This is a study in designing a minibinder, a small protein of 70 residues, against a syntaxin-7-like protein from the mite Dinothrombium tinctorium. Syntaxins are best known for helping membranes fuse inside cells.

Target sequence: MSYNSYSGYQSTLGGDSSSEYSKLSNAIASKVQEISRNVTSMQKMVNQLGTPSDSETLRQQLHDTQHYTNQLARDTNSQLKELSQISQLSSISEQKQRRMLRERLTNEFSEALKNFQVIQRTAAQKEKESVFRARANSGYQGVCL
Starting design: MSEKDLEELRKARNNPPALERLSEELGKKGDKEFKIELHIGLNPYYTDPEEGFELIEKALEKYIAKEKAA

Predicted starting complex, target first:
């Protein structure tokens, strides 16, 4: 967007590393929150597995959410690596603040991933336990009428 | 973590139960960043399981190199 004035080189130099750091850290925080919200949504779907609310549509939705959330996790990790590479040419106090922020984001991300893994394990177990019941219910429902 | 751990990881490449067990053991030894790589690479919803394994393999290689430099 800001490259209209130049052909072939970026001219976004000069003092913007602080703004770049803040934008990236905010994007990371936003993705971590989205992962957590998706985990909550997955919990609701997992609670329906093996119940009358279970369906092929529910299971597809659970699959799609897991796939999307895994992509969010990959993107978040890449951004955290990017954040650690940004130069810290500022004051000692700002360097300390950036280190603390990166540590906080890493901790929050790790916790979100742990919760994601837990719900994925629960989902896999419930899907195994209800495979025969779900298939029998689906096929049998079509016969009764 | 060491070159022996990397050898064991490669042996477990096509053995999902062994890979999961080894990765849990390695995760206890690693720092938080390594644990994050394991969580991502072991995800069953990876589009390509080979990409997941490669991520874990690279993370272990990087961690071993870091420990050698220390």
């Amino acid at each position: 967007m800001s490259y209209n004035s130049y052909s072939g080189y970026q001219s976004t130099l000069g003092g913007d590393s602080s703004s770049e750091y803040s934008k990236l850290s905010n994007a990371i925080a936003s993705k971590v929150q989205e992962i957590s919200r998706n985990v909550t949504s997955m919990q609701k779907m997992v609670n329906q597995l093996g119940t009358p609310s279970d369906s092929e549509t529910l299971r597809q939705q659970l699959h799609d959410t897991q796939h999307y959330t895994n992509q969010l996790a990959r993107d978040t990790n890449s951004q955290l690596k990017e954040l650690s590479q940004i130069s810290q040419l500022s004051s000692i106090s700002e360097q300390k603040q950036r280190r603390m922020l990166r540590e906080r984001l890493t901790n929050e991300f790790s916790e979100a991933l742990k919760n994601f893994q837990v719900i994925q394990r629960t989902a896999a177990q419930k899907e195994k336990e209800s495979v025969f019941r779900a298939r029998a219910n689906s096929g049998y429902q079509g016969v009764c009428l | 973590m060491s070159e022996k751990d990397l050898e064991e990881l490669r042996k477990a490449r096509n053995n999902p139960p062994a890979l999961e067990r080894l990765s849990e053991e390695l995760g206890k030894k690693g720092d938080k960043e390594f644990k994050i790589e394991l969580h991502i690479g072991l995800n069953p919803y990876y589009t390509d399981p080979e990409e997941g394994f490669e991520l874990i393999e690279k993370a272990l290689e990087k961690y071993i190199a870091k420990e050698k430099a220390a």

The starting design lies against helices of the target, mostly through its own helix 3. There Ile36 packs on the target's Phe109, Ser110 and Leu113, while Ile40 reaches target Asn77 and Leu113. Glu37 pairs with target Lys81 and hydrogen-bonds to target Asn77. His39 and Asn43 add polar contacts, Tyr45 packs near target His63, Gln66 and His67, and Tyr46 lies on target Arg74. From helix 2, Glu20 and Glu24 both form salt bridges with target Arg121.

Structures and outcomes alike are computed: a model predicts each complex and judges its interface, and nothing has been measured. Each trial changes the parent sequence, the best design so far. A variant that ranks better becomes the new parent; otherwise the parent stands.

Trial 1. Ile36Leu and Tyr46Phe are made together on helix 3. Ile36 packs on target Phe109, Ser110 and Leu113, and Tyr46 on target Arg74. How does the double mutant fare?

Prediction: It ranks far worse, and the model finds no placement it trusts. Both swaps are conservative, so the old contacts don't explain so large a drop, and the pair can't be separated.

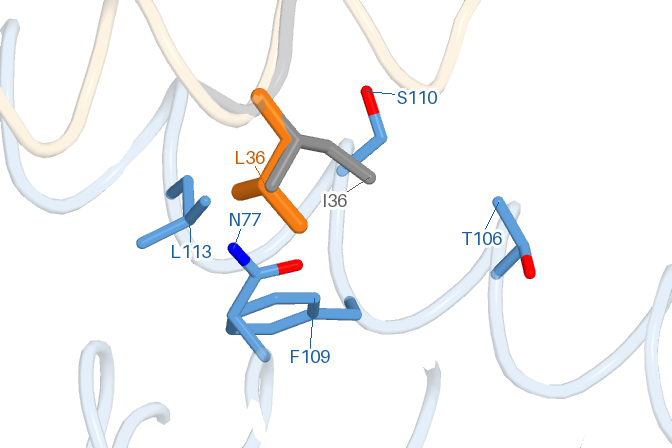
Ile36Leu laid onto the earlier design's pose, with the old side chain gray, the new one orange and target residues Asn77, Thr106, Phe109, Ser110 and Leu113 blue. The close-ups each come from a single predicted structure, whose polar contacts are dashed; the text goes by what most predictions agree on, which may be fewer bonds.

Trial 2. Ile36Tyr is combined with Tyr45Arg. Tyr45 packs on target His63, Gln66 and His67; Ile36 sits in its oily spot by target Phe109. What do a bulkier residue and a charged one do here?

Prediction: The modelled interface deteriorates badly, again without a dependable pose. Tyrosine may be too large for the isoleucine's place, and arginine gives up an aromatic ring, but either mutation could be responsible.

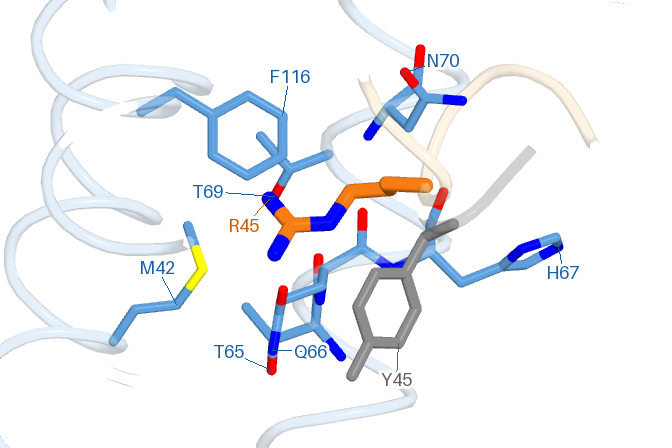
Tyr45Arg laid onto the earlier design's pose, near target residues Met42, Thr65, Gln66, His67, Thr69, Asn70 and Phe116.

Trial 3. Glu37Ala is made alone. Glu37, on helix 3, hydrogen-bonds to target Asn77 and forms a salt bridge with target Lys81. Can the binder do without this side chain?

Prediction: The mutation is predicted to be very harmful, and no trustworthy pose remains. Alanine has no charge to offer Lys81, which is the likely reason.

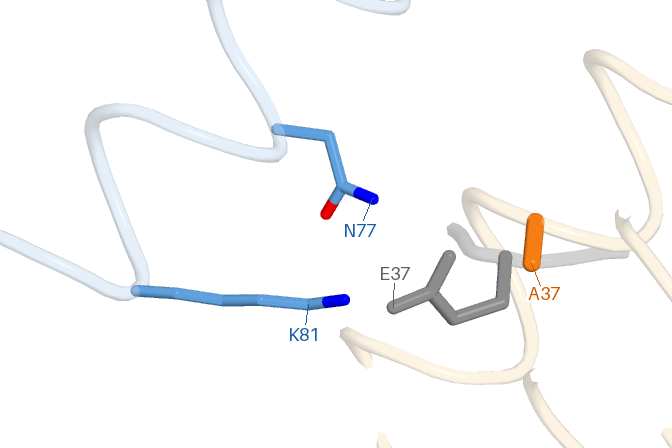
Glu37Ala, with target residues Asn77 and Lys81.

Trial 4. Leu42Ile and Glu51Trp are made together. Leu42, on helix 3, has no steady contact with the target, and Glu51, on helix 4, only grazes target Arg74. What happens when both change?

Prediction: The double mutant ranks far better and becomes the parent sequence. Ile42 now packs on target Gln117 and Trp51 on target Arg74. The whole pose shifts: Asn43's side chain gains hydrogen bonds to the backbone of target Leu113 and Gln117 and packs on target Phe116, while Lys32 and Ile36 lose some packing. Trp51 probably offers Arg74 a broader surface than glutamate did, but the pair shares the credit.

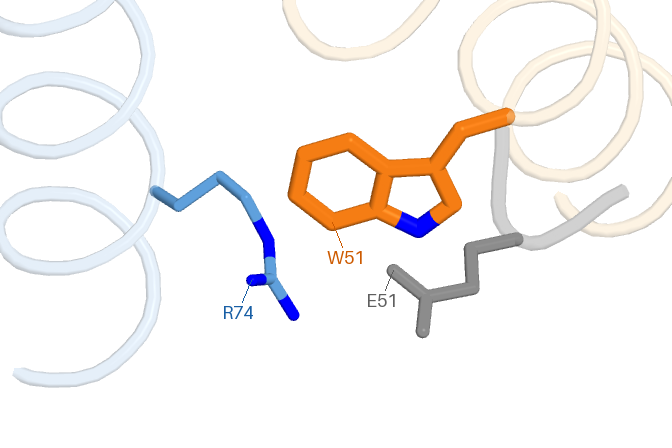
Glu51Trp, with target residue Arg74.

Trial 5. Glu20Gly removes a helix 2 side chain that forms a salt bridge with target Arg121. Is that charge needed in the new parent?

Prediction: This variant ranks far worse. Gly20 hardly meets Arg121, and hydrogen bonds made by Glu37 and Asn43 elsewhere disappear too. The simplest inference is that a lost charge pair loosens the predicted fit, though glycine may also make the helix more flexible.

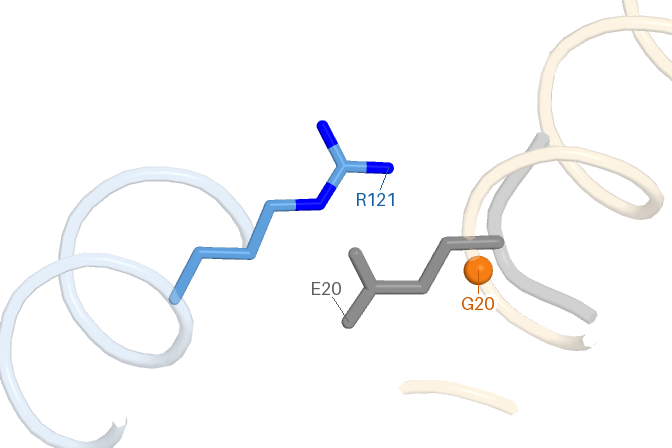
Glu20Gly, with target residue Arg121.

Trial 6. Glu37Asp and Ile42Ser are combined. Glu37 still holds target Asn77 and Lys81, and Ile42 packs on target Gln117. Does a shorter acid, paired with a small polar residue, serve as well?

Prediction: The interface is expected to be far worse, with no pose worth relying on. Aspartate keeps the charge but has less reach, and serine loses greasy surface; the trial can't say which matters more.

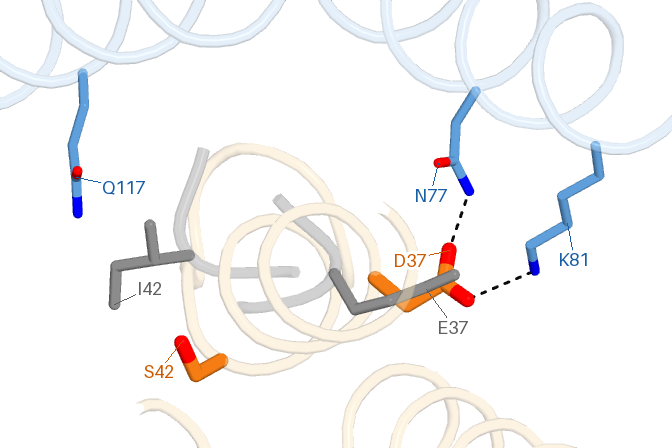
Glu37Asp and Ile42Ser, with target residues Asn77, Lys81 and Gln117.

Trial 7. Tyr46Val is made alone. Since the pose shifted, Tyr46 packs on target Gln117, Gln120 and Arg121 instead of Arg74. Will a small oily side chain do?

Prediction: No; the variant ranks far worse and its placement is uncertain. Valine lacks the broad aromatic ring, which probably covers these long polar side chains.

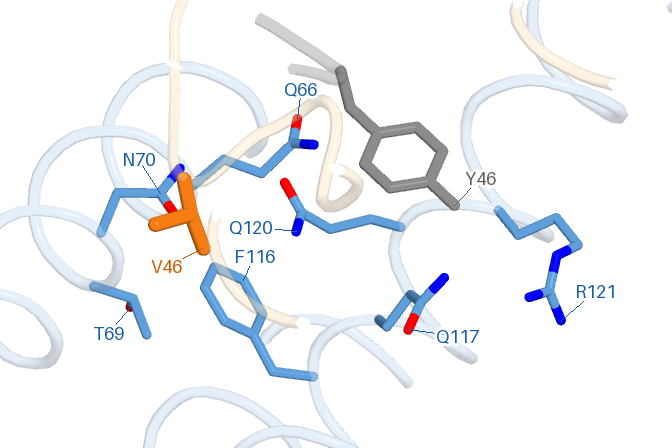
Tyr46Val laid onto the earlier design's pose, with target residues Gln66, Thr69, Asn70, Phe116, Gln117, Gln120 and Arg121.

Trial 8. Ile42Leu puts back the starting residue at position 42 while Trp51 stays. Ile42 packs on target Gln117. Does it matter which of these similar residues is present?

Prediction: The variant ranks worse, though not drastically so. Leu42 still packs on Gln117, and Lys32 even gains a salt bridge with target Glu103, so the contacts don't explain the loss. The different branching of the two side chains is a possible cause.

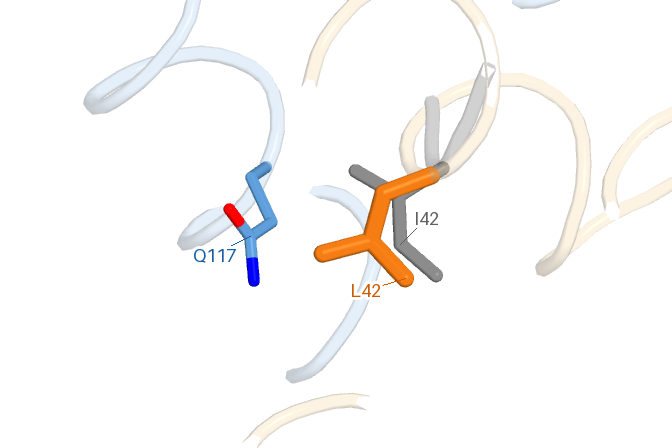
Ile42Leu, with target residue Gln117.

Trial 9. Tyr46Met returns to the residue that packs on target Gln117, Gln120 and Arg121. Can a long, flexible side chain stand in for a ring?

Prediction: It is predicted to be very harmful. Met46 just brushes Gln120 and Arg121, and nearby contacts from Glu37, Asn43 and Thr47 are lost. Length without aromaticity seems not to be enough.

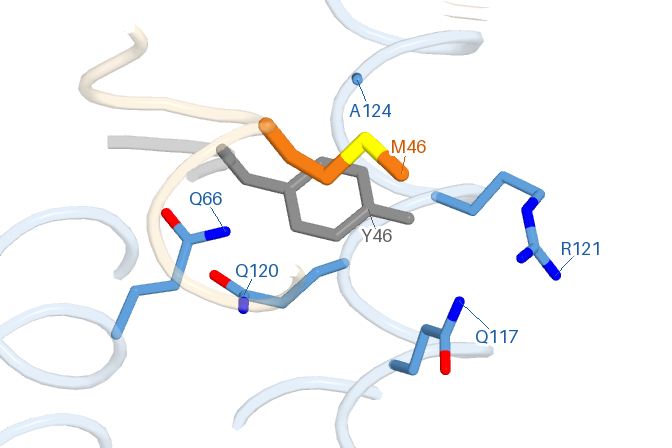
Tyr46Met, with target residues Gln66, Gln117, Gln120, Arg121 and Ala124.

Trial 10. Tyr46Leu tries a bulkier oily residue than valine at the same place, facing the same target Gln117, Gln120 and Arg121. Does the extra bulk help?

Prediction: The modelled interface deteriorates severely, and the model cannot settle on a pose. Leucine is oily but not aromatic, so greasiness alone probably does not replace the ring.

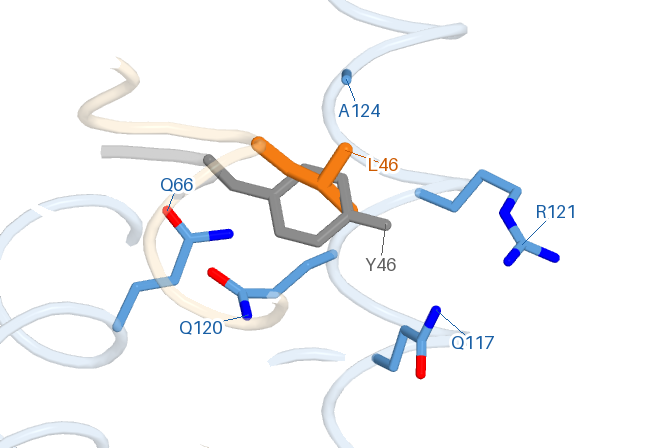
Tyr46Leu, with target residues Gln66, Gln117, Gln120, Arg121 and Ala124.

Trial 11. Lys35Glu reverses a charge on helix 3. Lys35 has no steady contact with the target, but target Lys114 is nearby. What does the reversal do?

Prediction: The variant ranks better and becomes the new parent sequence. Glu35 forms a salt bridge with Lys114, while Ile40 loses its packing on target Leu113. Opposite charges attract, which is the likely source of the gain.

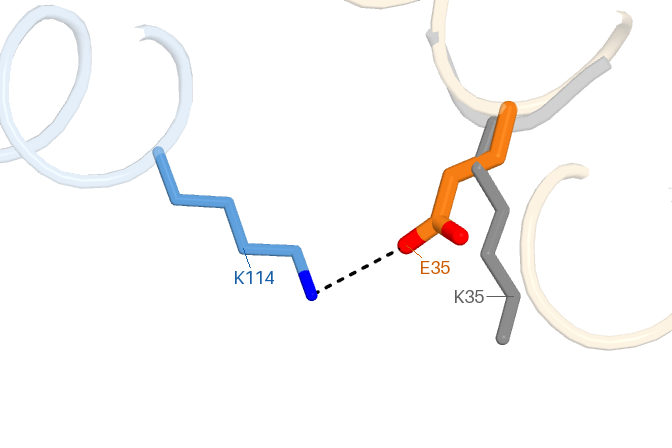
Lys35Glu, with target residue Lys114.

Trial 12. Glu20Trp and Ile36Gln are made together. Glu20 forms a salt bridge with target Arg121, and Ile36 packs on target Phe109 and Ser110. Can an aromatic residue and a polar one take over?

Prediction: The pair ranks far worse, with no convincing pose. Tryptophan removes a charge and glutamine puts a polar group where an oily one sat; either could be to blame.

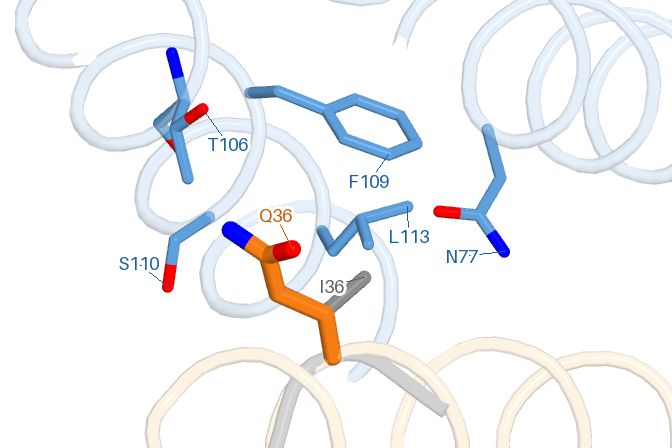
Ile36Gln laid onto the earlier design's pose, with target residues Asn77, Thr106, Phe109, Ser110 and Leu113.

Trial 13. Pro44Ala and Tyr46Phe are combined. Pro44 packs on target Asn70; Tyr46 packs on target Gln117, Gln120 and Arg121 and hydrogen-bonds to Gln117. Is the tyrosine's hydroxyl needed?

Prediction: The double mutant ranks about the same, so the parent stays. Phe46 packs on Gln120, Arg121 and target Ala124, and Ala44's backbone hydrogen-bonds to Asn70. Glu20 and Glu24 gain hydrogen bonds to Gln117, while Glu35 loses its salt bridge and Glu37 its bond to Asn77. The ring without its hydroxyl seems sufficient here, although Pro44Ala could be masking a small cost.

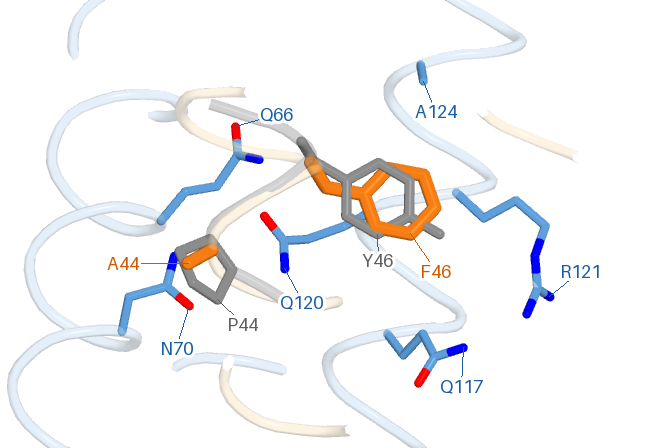
Tyr46Phe and Pro44Ala, with target residues Gln66, Asn70, Gln117, Gln120, Arg121 and Ala124.

Trial 14. Glu67Gln removes a charge near the end of helix 4, where Glu67 has no steady contact with the target. Does it register?

Prediction: The mutation is predicted to be harmless, with no real change in rank. Gln67 makes no steady contact either, so there is little at the interface to alter.

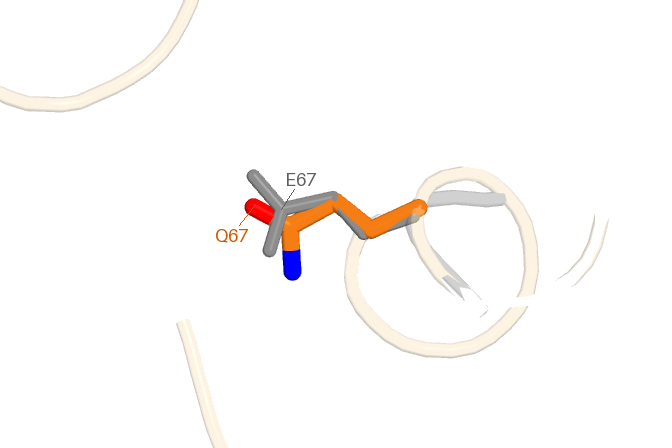
Glu67Gln, with no target residue close enough to be drawn.

Trial 15. Lys32His and Tyr46Thr are made together. Lys32 only skims target Thr106 and Asn107, while Tyr46 has its usual place on target Gln117, Gln120 and Arg121. What is the combined effect?

Prediction: The variant ranks far worse, and its pose can't be trusted. Threonine is small and has no ring, a likely problem given the other non-aromatic residues tried there, but the share due to histidine is unknown.

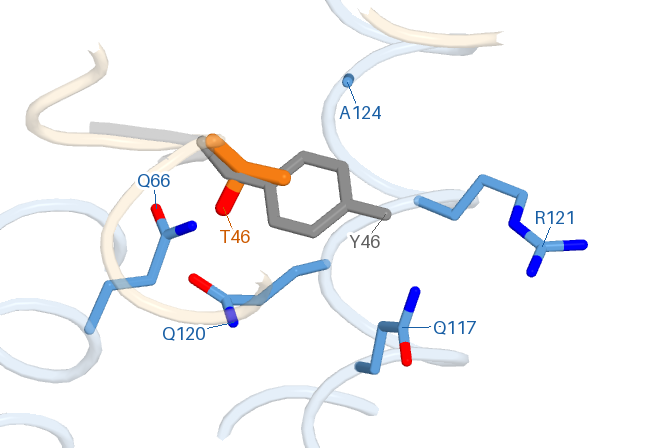
Tyr46Thr laid onto the earlier design's pose, with target residues Gln66, Gln117, Gln120, Arg121 and Ala124.

Trial 16. Asn43Met replaces a well-connected helix 3 residue. Asn43's side chain hydrogen-bonds to the backbone of target Leu113 and Gln117 and to target Gln120; it also packs on target Phe116 and Gln117. Can oily packing compensate?

Prediction: The interface is modelled as far worse. Met43 packs on target Thr69, Asn70, Ala73 and Phe116, and its backbone keeps a hydrogen bond to Gln120, yet the side chain's hydrogen bonds are gone. Methionine can't replace the amide's polar contacts, which probably outweighs the added packing.

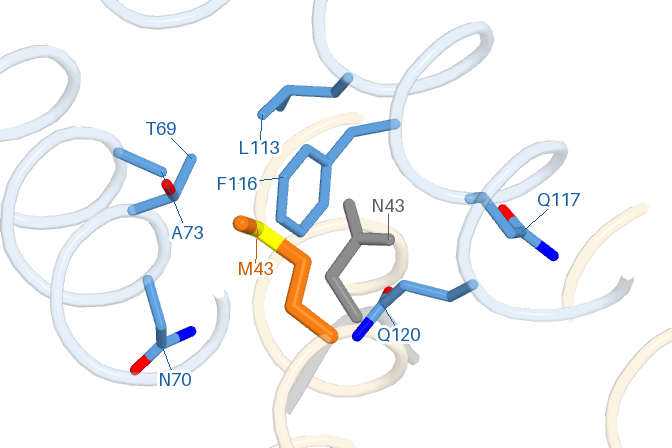
Asn43Met, with target residues Thr69, Asn70, Ala73, Leu113, Phe116, Gln117 and Gln120.

Trial 17. Glu35Lys and Ile40Val are combined. Glu35 forms a salt bridge with target Lys114, and Ile40 packs on target Ala73 and Arg74. What follows from restoring the lysine and trimming the isoleucine?

Prediction: The pair ranks worse. Lys35 makes no steady contact, and Val40 packs on target Asn77 and Phe109 instead. Placing like charges near each other probably contributes, in keeping with the gain from Lys35Glu, but the valine's part is unresolved.

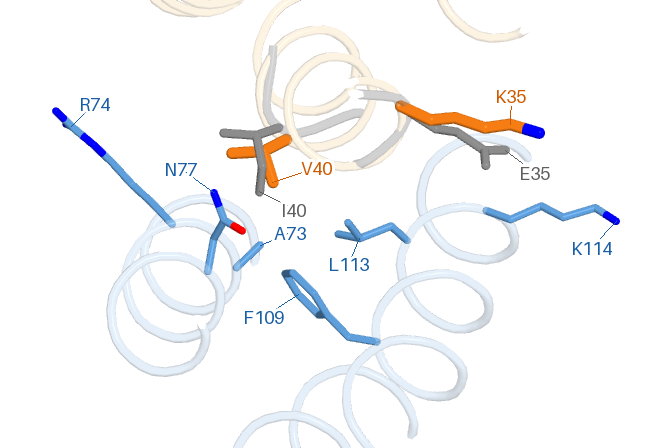
Ile40Val and Glu35Lys, with target residues Ala73, Arg74, Asn77, Phe109, Leu113 and Lys114.

Trial 18. Ile36Pro and Ile40Tyr change two oily helix 3 residues. Ile36 packs on target Phe109 and Ser110, and Ile40 on target Ala73 and Arg74. Does the helix tolerate both?

Prediction: The double mutant is predicted to be very harmful, with no reliable pose. Proline tends to disrupt helices and is a plausible cause, though the bulky tyrosine may share it.

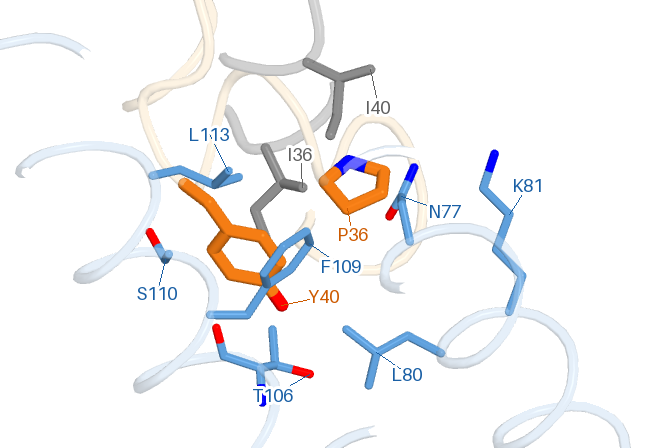
Ile40Tyr and Ile36Pro laid onto the earlier design's pose, with target residues Asn77, Leu80, Lys81, Thr106, Phe109, Ser110 and Leu113.

Trial 19. His39Met is made alone. His39 packs on target Leu113 and Lys114 and hydrogen-bonds to target Gln117. Is that polar contact essential?

Prediction: The variant ranks about the same, and the parent stands. Met39 packs on target Ser110, Leu113 and Lys114; the bond to Gln117 goes, as do Glu35's salt bridge and Glu37's bond to Asn77. Added oily packing may offset the lost polar contacts.

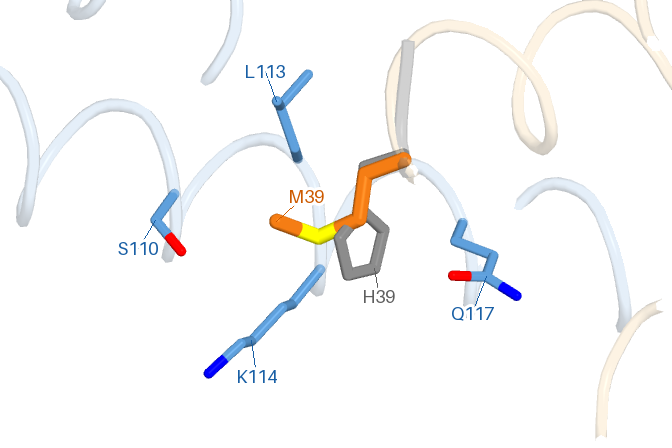
His39Met, with target residues Ser110, Leu113, Lys114 and Gln117.

The best design is therefore the parent from trial 11, which carries Leu42Ile, Glu51Trp and Lys35Glu and ranks far better than the starting design.

Final design: MSEKDLEELRKARNNPPALERLSEELGKKGDKEFEIELHIGINPYYTDPEWGFELIEKALEKYIAKEKAA

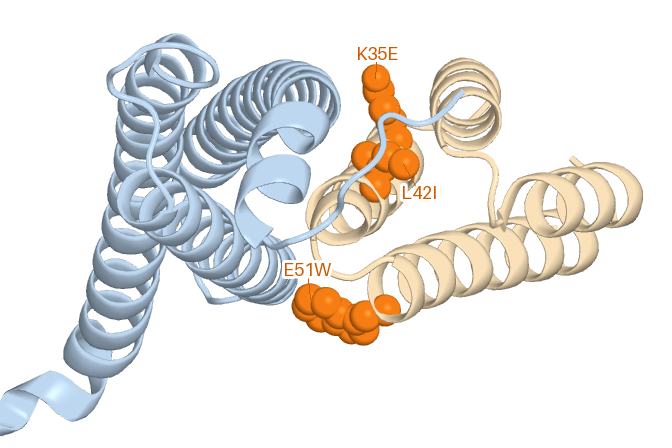
The whole final complex, with the target pale blue, the binder pale orange and the side chains that differ from the start shown as orange spheres.

What does this target want from a binder? The predictions favor acids facing its basic residues. Glu20 opposite target Arg121 and Glu37 opposite target Lys81 both look important, since removing either side chain alone ranks far worse. Glu37's bond to Asn77 seems less critical, because two variants lose it without dropping in rank. Glutamate at 35, facing target Lys114, is better than lysine, yet those same two variants lose its salt bridge at no clear cost. Lys62 lies close to Lys81, an untested like-charge clash worth noticing.

Position 46 favors an aromatic ring over target Gln117, Gln120 and Arg121: valine, leucine and methionine all fail in the model, while phenylalanine holds up alongside Pro44Ala. Position 43 favors asparagine, whose side chain can hydrogen-bond to the target's backbone. Position 42 favors isoleucine over leucine, and Trp51 on target Arg74 is promising but never tested alone.

Positions 36 and 40 are occupied by isoleucine, and every replacement tried ranks worse, but always in company, so keeping them is caution and not proof. Position 39 accepts histidine or methionine, and position 67 seems free to vary. Above all, the predictions advise against stripping the acids at 20 and 37, losing the ring at 46, or trading Asn43's polar side chain for an oily one.